# Nanobody substitutions against UPF0235 protein GCM10007047_12770

The target is UPF0235 protein GCM10007047_12770 from *Cerasicoccus arenae*.

Target sequence: MALMIRIFASPKASRTEIAGWQEDTLKVRIAAPPVDGQANTELVKFLAKHLGLPKRAVTIVSGEGGRRKVIAVEEMSTTELMAKLPPR

Starting nanobody, numbered sequentially from its first residue: QVQLVETGGGLVQAGGSLRLSCVASGGTFSIYAMGWFRQAPGKERDFVAGIEWDDGSTYYQDSVKGRFTISRDNAKNTVYLQMNSLKPEDTAVYYCKAAVRLDPDDDDLENVWGRGTLVTVSS

Structure prediction before any mutation:
């Protein structure tokens, strides 16, 4: 069963990093130009590595063309996911 | 093929301590992260603690914070779980997991699981 995370992606950052939560949305800075394919590729790569997952376990399911996205995370429980994300 | 072997499980009284070890070996690989999971009878396997291999960042399930400590020895491809102040509810089979890179030219990861080691905490 996949877990869903709402993401607000901010491109053109100096490094890719999690910037915390705003309500139920995880803010992520992206070290890639705001060209849709490049920023999305960087976001998926970063989250998979941050969570210690294969890339297949992290997919953008909504908002590919926008800053507000929904990411599905598989192969991970809620307990592990919340432990690896910043506190709310 | 990468294999993980857990050791250190056993029977211990409540309030006691145990130290689990897990060694990764076999084939060509590099470790990205390792962690511990546990499965109590009739329950799903659940996360206990994890450690990133490069910078040593650690993560814990809330119920074990302050009692359990994860650590690693990079040279030995070994992760440890020091379990203190054990409670009967910690009784479970403890599984080691590793996120590994099998190809240095590929930045993708693969999950490998150990066979588990039983920890029984008596009251």

The structures and binding effects described here are all computed predictions; none has been measured in a laboratory.

## 1. Y32R + D107W

The first mutant changes the starting nanobody, which is the working design for now, at Tyr32 in CDR1 and Asp107 in CDR3. It is predicted to weaken binding severely, and the working design stands. There, Tyr32 hydrogen-bonds to the backbone of target Lys49 and packs against Lys49 and Gly52, while Asp107 forms salt bridges with target Lys45 and Lys55. The mutant has no reliably modelled placement, so its new contacts are unknown. A likely reason is charge: an acid among lysines is gone and an arginine arrives near another lysine. The two effects cannot be separated.

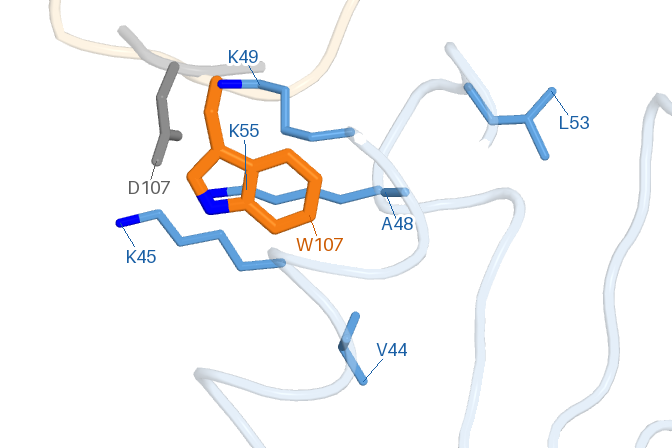
Close-up of D107W, with the old side chain gray, the new one orange and target residues Lys45, Lys49 and Lys55 among those in blue. Each close-up shows one of several predicted models, with close polar atoms joined by dashes; the text goes by what most predictions agree on, which may be fewer bonds.

## 2. E52W

This mutant replaces Glu52 in CDR2 with tryptophan. It scores far below the working design, which is kept. Glu52 does little at the interface, making only slight contact with target His50. The model gives no dependable position for Trp52, so the contacts do not show what goes wrong. One possibility is that the much larger side chain does not fit where a smaller one sat.

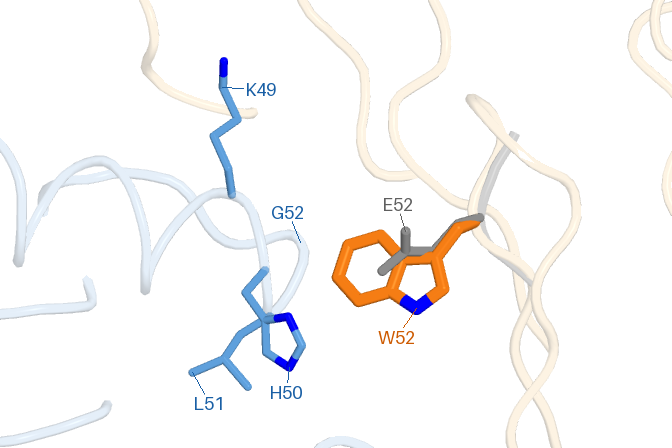
Close-up of E52W laid onto the earlier design's pose, with target residues Lys49, His50, Leu51 and Gly52.

## 3. L109G

Here Leu109, in CDR3, becomes glycine. The substitution is expected to hurt binding badly, and the working design does not change. Leu109 packs against target Lys49, Gly52 and Leu53. Glycine has no side chain with which to replace that hydrophobic contact, which probably accounts for much of the loss, although the mutant's own pose is too uncertain to read.

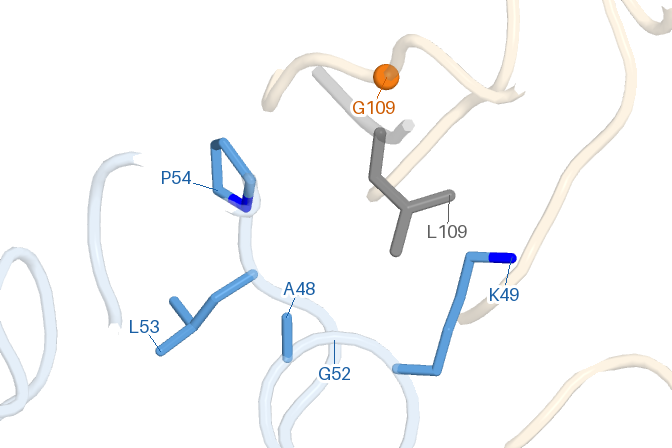
Close-up of L109G laid onto the earlier design's pose, with target residues including Lys49, Gly52 and Leu53.

## 4. D108Y

The next substitution puts tyrosine in place of Asp108 in CDR3. It is predicted to be strongly damaging, so Asp108 stays. In the working design this aspartate hydrogen-bonds to the backbone of target Lys55 and also packs against that residue. Tyrosine is polar enough to hydrogen-bond, but it is bulkier and lacks the negative charge that suits a lysine neighbor. That may be the problem; no trustworthy pose exists to confirm it.

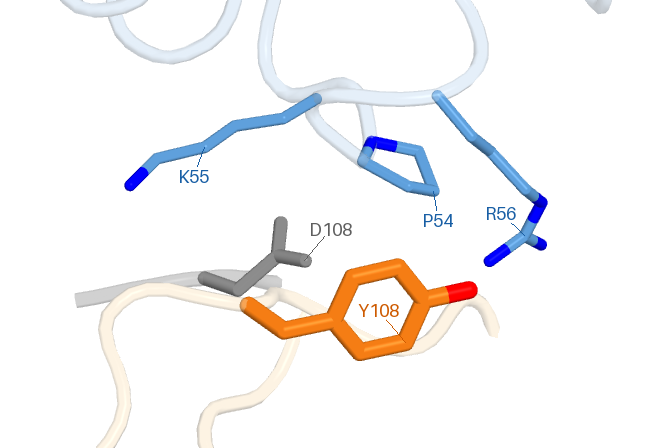
Close-up of D108Y laid onto the earlier design's pose, with target residues Pro54, Lys55 and Arg56.

## 5. Y32E

Tyr32 in CDR1 changes again, this time alone and to glutamate. The mutant scores far below the working design and is dropped. Tyr32 offers both a hydrogen bond to the Lys49 backbone and packing on target Lys49 and Gly52. Glutamate has a charge opposite to that of Lys49, yet this does not rescue the prediction. The loss of the aromatic ring is a plausible cause, though the mutant's placement is unresolved.

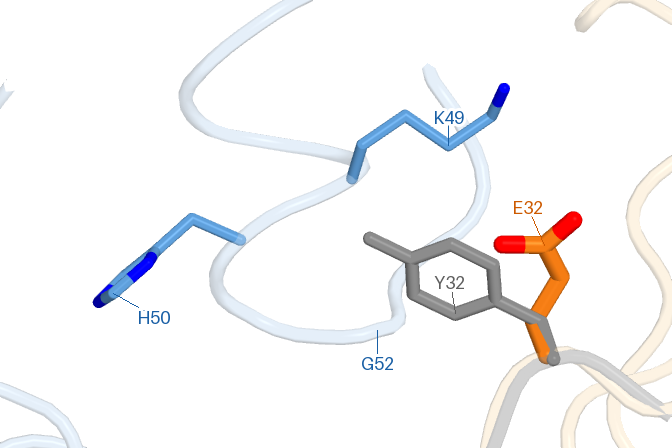
Close-up of Y32E laid onto the earlier design's pose, with target residues Lys49, His50 and Gly52.

## 6. L109I

At Leu109 in CDR3, this mutant carries isoleucine. Binding is predicted to weaken greatly, and leucine remains in the working design. The two side chains are equally greasy and alike in size, differing only in where they branch. Hydrophobicity therefore cannot explain the result. Leucine's shape may matter against target Lys49, Gly52 and Leu53, but without a confident model of the mutant this stays a guess.

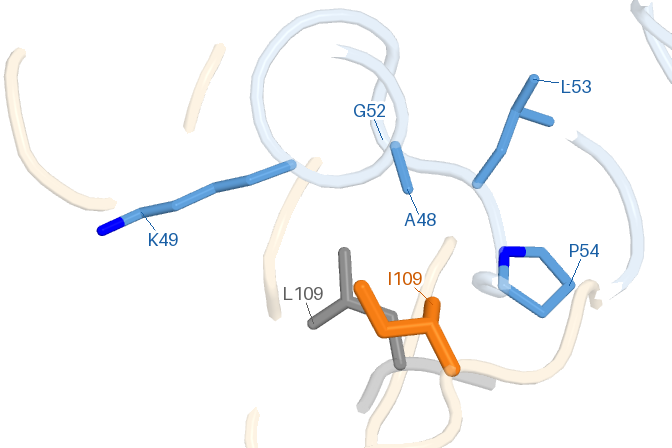
Close-up of L109I, with target residues including Lys49, Gly52 and Leu53.

## 7. N111K

Asn111, near the end of CDR3, is replaced by lysine. The substitution is expected to hurt by a wide margin, and the working design is retained. Asn111 only grazes target Gly52, Leu53, Pro54 and Glu75. A lysine might be thought to pair with Glu75, but the modelling settles on no clear pose that would show it. The long, charged side chain may sit poorly beside Leu53 and Pro54, which are nonpolar.

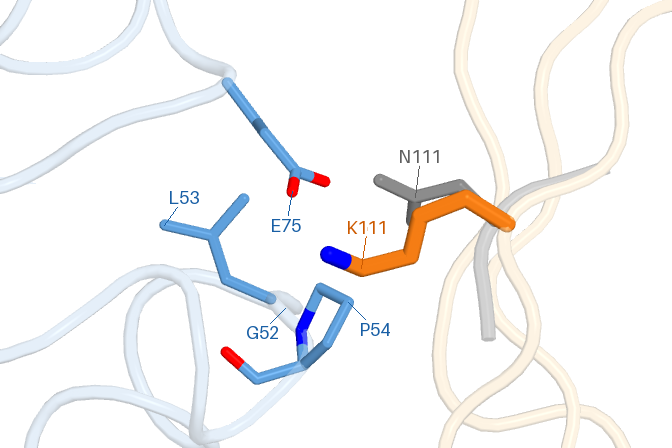
Close-up of N111K laid onto the earlier design's pose, with target residues Gly52, Leu53, Pro54 and Glu75.

## 8. Y59F + L109N

This mutant pairs a CDR2 substitution at Tyr59 with a CDR3 substitution at Leu109. Together they score far below the working design, which goes forward as it was. Tyr59 packs on target Ala83 and Lys84; Leu109 packs on Lys49, Gly52 and Leu53. Asparagine is polar where leucine is hydrophobic, a likely drawback. The share due to Y59F is unknown, and the uncertain pose offers no help.

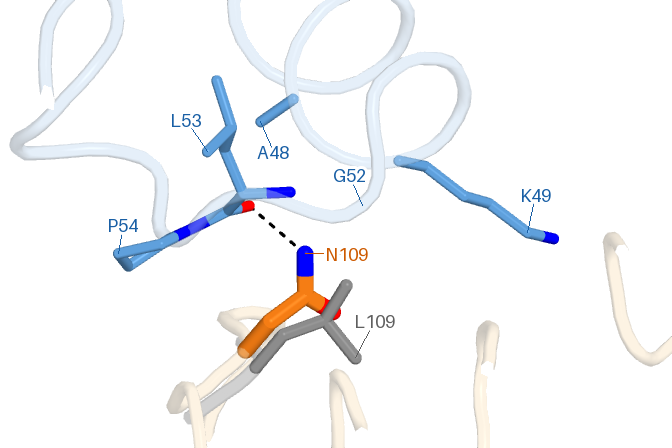
Close-up of L109N, with target residues including Lys49, Gly52 and Leu53.

## 9. D108P

Asp108 in CDR3 is exchanged for proline. The mutant is predicted to be severely impaired, and the aspartate is kept. Its hydrogen bond to the backbone of target Lys55 relies on a polar side chain, and proline's cannot make one. Proline also lacks the negative charge that favors a lysine neighbor. Either loss could contribute, but the mutant has no clear modelled position at the interface.

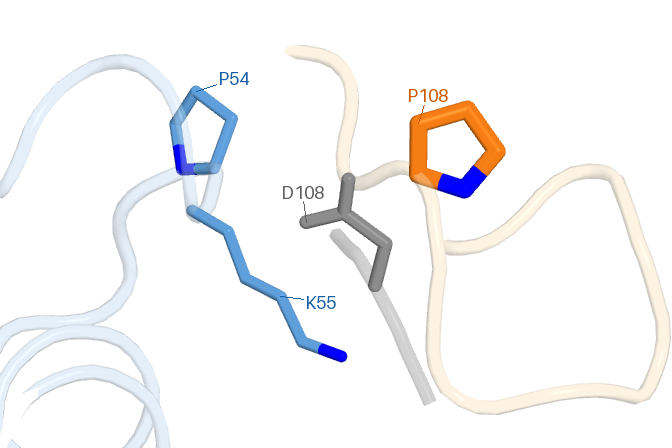
Close-up of D108P, with target residues Pro54 and Lys55.

## 10. N111Y

Asn111 in CDR3 now becomes tyrosine. Predicted binding falls sharply, so the working design still carries asparagine. That residue makes only marginal contact with target Gly52, Leu53, Pro54 and Glu75, which leaves little to lose. The added bulk of an aromatic ring may be hard to accommodate, but no firm pose is available to show where Tyr111 would go.

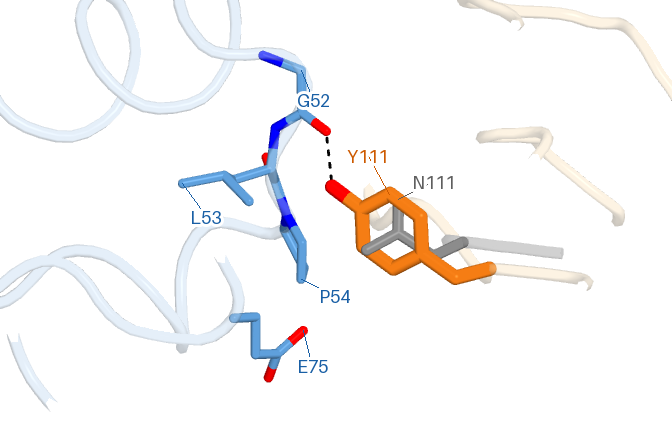
Close-up of N111Y, with target residues Gly52, Leu53, Pro54 and Glu75.

## 11. Y32H

The substitution at Tyr32 in CDR1 is now histidine. It is predicted to strengthen binding, and this mutant becomes the working design. His32 keeps the hydrogen bond to the backbone of target Lys49 and still packs on Lys49, but it gives up the packing on Gly52. Elsewhere, binder Asp107 loses its salt bridge with Lys55. Histidine remains both aromatic and polar, which fits the contacts it preserves. Nothing in the contact list explains why it does better than tyrosine.

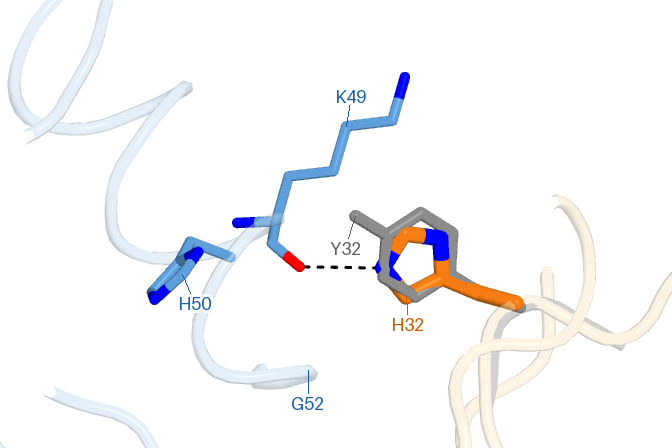
Close-up of Y32H, with target residues Lys49, His50 and Gly52.

## 12. H32Y + E110D

This mutant returns position 32 in CDR1 to tyrosine and shortens Glu110 in CDR3 to aspartate. It scores below the working design, which is unchanged. Tyr32 regains packing on target Gly52 and keeps its contacts with Lys49. Asp110, however, only brushes Arg56, where Glu110 formed a salt bridge, and binder Lys97 loses its salt bridge with target Glu80. Aspartate's shorter reach is a likely factor, though the reversal at position 32 may contribute too.

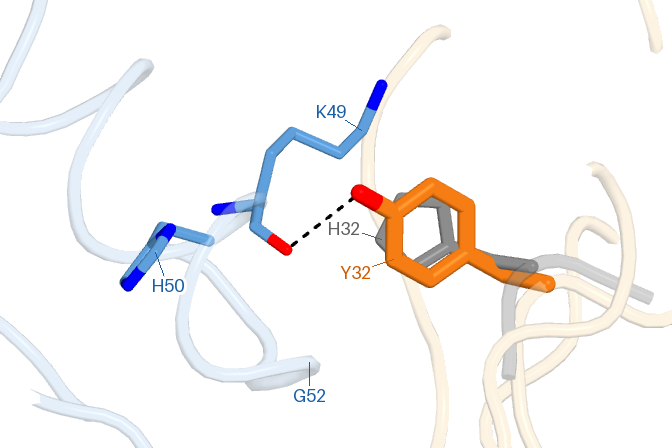
Close-up of H32Y, with target residues Lys49, His50 and Gly52.

## 13. Y59F + K97G

Tyr59 in CDR2 becomes phenylalanine while Lys97 in CDR3 becomes glycine. The pair is expected to hurt binding greatly, and neither substitution is adopted. In the working design, Tyr59 packs against target Ala83 and Lys84, and Lys97 forms a salt bridge with target Glu80. Glycine cannot form that bridge, a probable part of the loss. The effect of Y59F remains hidden, as the mutant lacks a dependable pose.

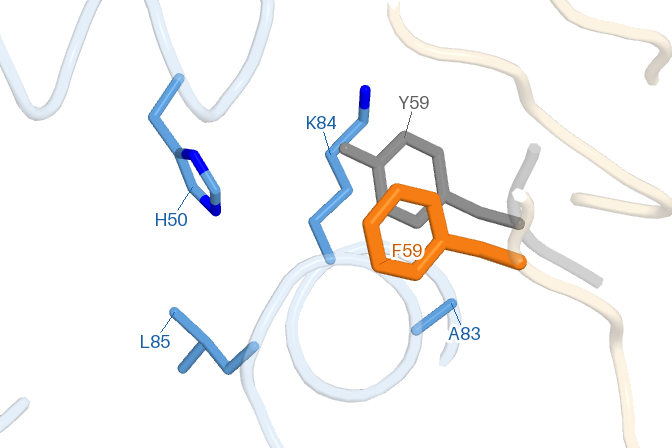
Close-up of Y59F, with target residues His50, Ala83, Lys84 and Leu85.

## 14. Y59D

Here Tyr59 in CDR2 is changed by itself, to aspartate. The mutant is predicted to be badly weakened, and tyrosine stays. An aspartate could in principle attract target Lys84, but it has no aromatic ring to pack on Ala83 and Lys84 as tyrosine does. That missing surface is the likelier explanation, given that opposite charge brings no predicted benefit. The new side chain's position is not settled.

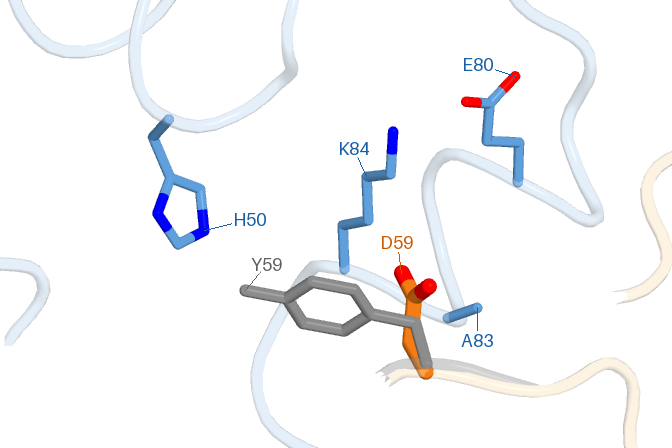
Close-up of Y59D laid onto the earlier design's pose, with target residues His50, Glu80, Ala83 and Lys84.

## 15. A99V

Ala99, in CDR3, is enlarged to valine. This small substitution scores far below the working design, so alanine is retained. Both side chains pack on target Gly52, and no other change in contacts stands out. The contacts therefore do not account for the size of the drop. Valine's extra bulk in a tight spot is one possible reason.

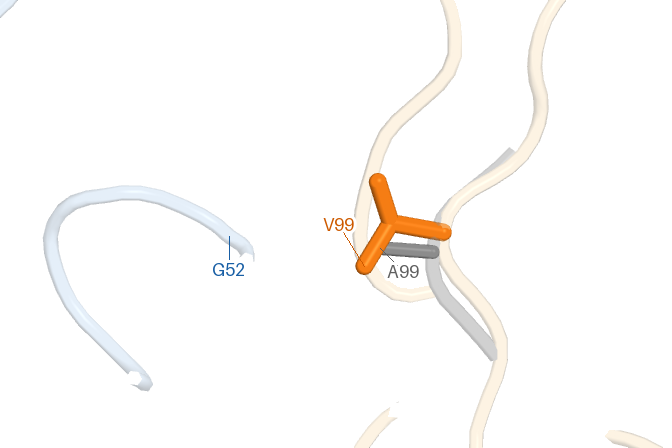
Close-up of A99V, with target residue Gly52.

## 16. H32M + D107N

The mutant combines methionine at position 32 in CDR1 with asparagine at position 107 in CDR3. It is predicted to be severely damaging, and the working design holds. There, His32 hydrogen-bonds to the backbone of target Lys49 and packs on it, while Asp107 packs on Lys45 and forms a salt bridge with Lys49. The mutant is modelled in a different pose, in which neither new residue keeps a stable contact with the target. Losing both the aromatic ring and the acid's charge may be to blame, in unknown proportions.

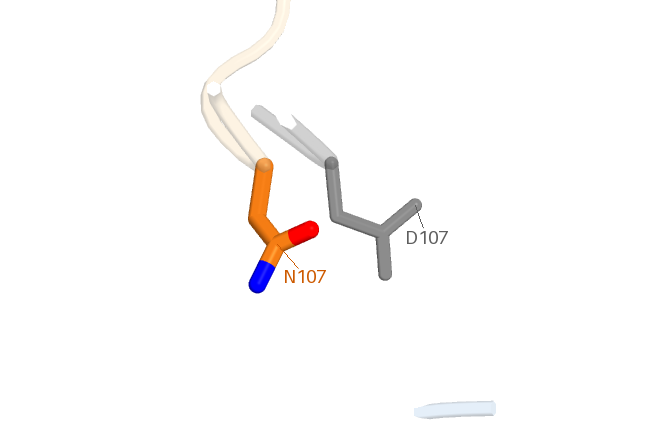
Close-up of D107N, with the old binder laid onto the new pose and no target residue close enough to be drawn.

## 17. N111L

Asn111 in CDR3 is replaced by leucine. The substitution is predicted to be advantageous, and the mutant is the new working design. Asn111 had a hydrogen bond to target Glu75; Leu111 gives that up and packs on Pro54 and Glu75 instead. A compact hydrophobic side chain is a natural partner for proline, which may outweigh the lost hydrogen bond.

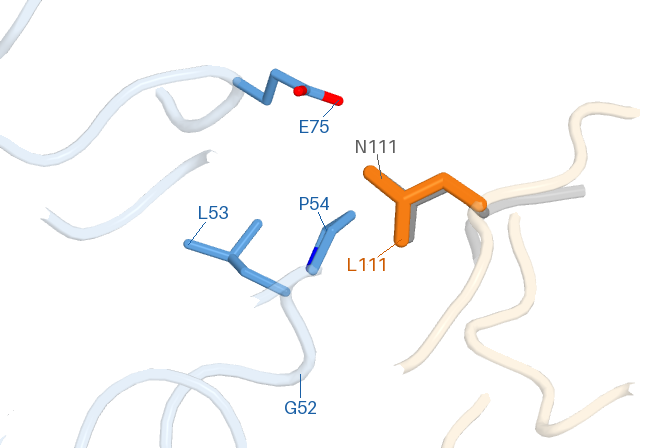
Close-up of N111L, with target residues Gly52, Leu53, Pro54 and Glu75.

## 18. A33Y + L111Y

Tyrosine enters at two places: position 33 in CDR1 and position 111 in CDR3. The mutant scores far below the working design and is set aside. This is surprising from the contacts alone. Tyr33 gains a hydrogen bond to target Glu80 and packing on Lys84, where Ala33 had no steady contact. Tyr111 packs on Gly52, Leu53, Pro54 and Glu75 and hydrogen-bonds to the Glu75 backbone. Only binder Phe47's packing on Ala83 is lost. The bulk of two added rings may carry a cost the contacts do not show.

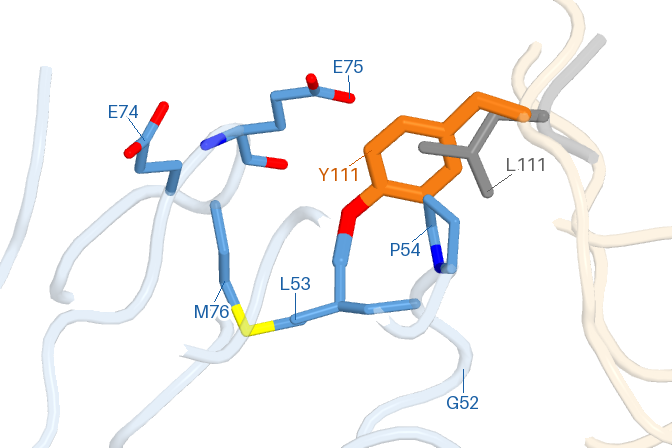
Close-up of L111Y, with target residues including Gly52, Leu53, Pro54 and Glu75.

## 19. A33E + E52K

Ala33 in CDR1 becomes glutamate, and Glu52 in CDR2 becomes lysine. Together they are predicted to strengthen binding, and both enter the working design. Glu33 forms a salt bridge with target Lys84 and packs on Gly52, although it also lies near the like-charged Glu80. Lys52 hydrogen-bonds to the backbone of Lys49 and His50, where Glu52 barely reached His50. New polar contacts at both positions plausibly help, but their separate contributions are unknown.

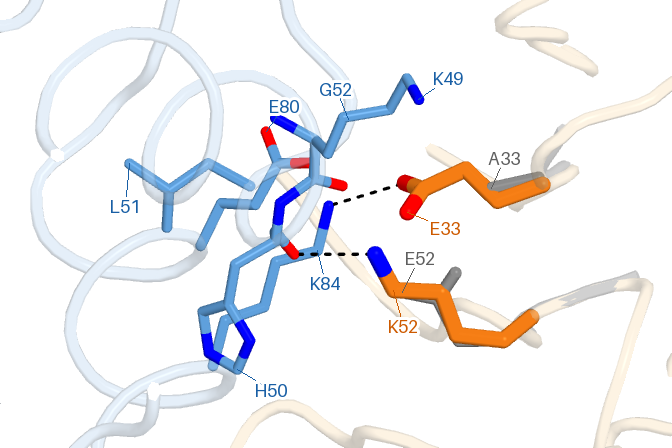
Close-up of A33E + E52K, with target residues including Lys49, His50, Gly52, Glu80 and Lys84.

## The best design

The last mutant is the best overall, and it is predicted to bind far more strongly than the starting nanobody. It carries Y32H, N111L, A33E and E52K.

Final sequence: QVQLVETGGGLVQAGGSLRLSCVASGGTFSIHEMGWFRQAPGKERDFVAGIKWDDGSTYYQDSVKGRFTISRDNAKNTVYLQMNSLKPEDTAVYYCKAAVRLDPDDDDLELVWGRGTLVTVSS

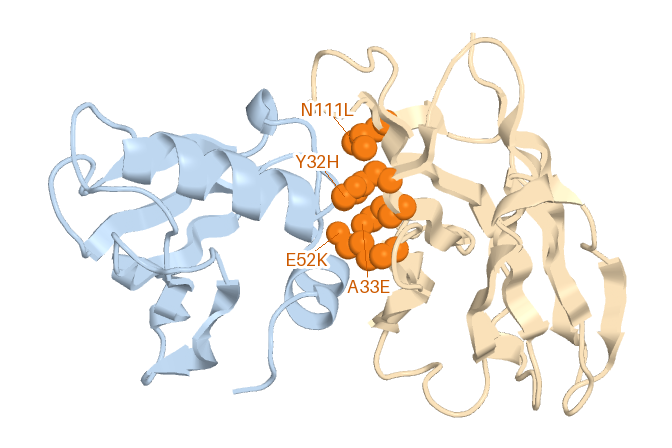
The whole final complex, with the target in pale blue, the binder in pale orange and the side chains that differ from the start as orange spheres.

## What this target wants from a binder

The predictions favor a binder that matches a lysine-rich surface with well-placed acids and fills a small nonpolar patch beside it. In CDR3, Asp108 serves target Lys55, and both replacements tried there are damaging. Asp107 and Glu110 appear to suit the nearby lysines and Arg56, but they were changed only alongside other residues, so their individual worth is less certain. The same caution applies to Lys97, which faces Glu80.

Position 109 favors leucine specifically, against Gly52 and Leu53; even isoleucine is predicted to fail. Position 111 favors leucine over asparagine, lysine or tyrosine, and position 99 favors a side chain as small as alanine's.

In CDR1, position 32 favors an aromatic, polar residue near Lys49, with histidine ahead of tyrosine. In CDR2, Tyr59 is preferred to aspartate near Ala83 and Lys84, while phenylalanine was never tested alone. Glu33 and Lys52 are favored as a pair.

The main things to avoid are extra bulk at positions 52 and 99, and the assumption that opposite charge is enough: Y32E, N111K and Y59D each place a charge near an opposite one on the target, and all are predicted to be damaging. Nor do more contacts guarantee a better prediction, as A33Y + L111Y shows.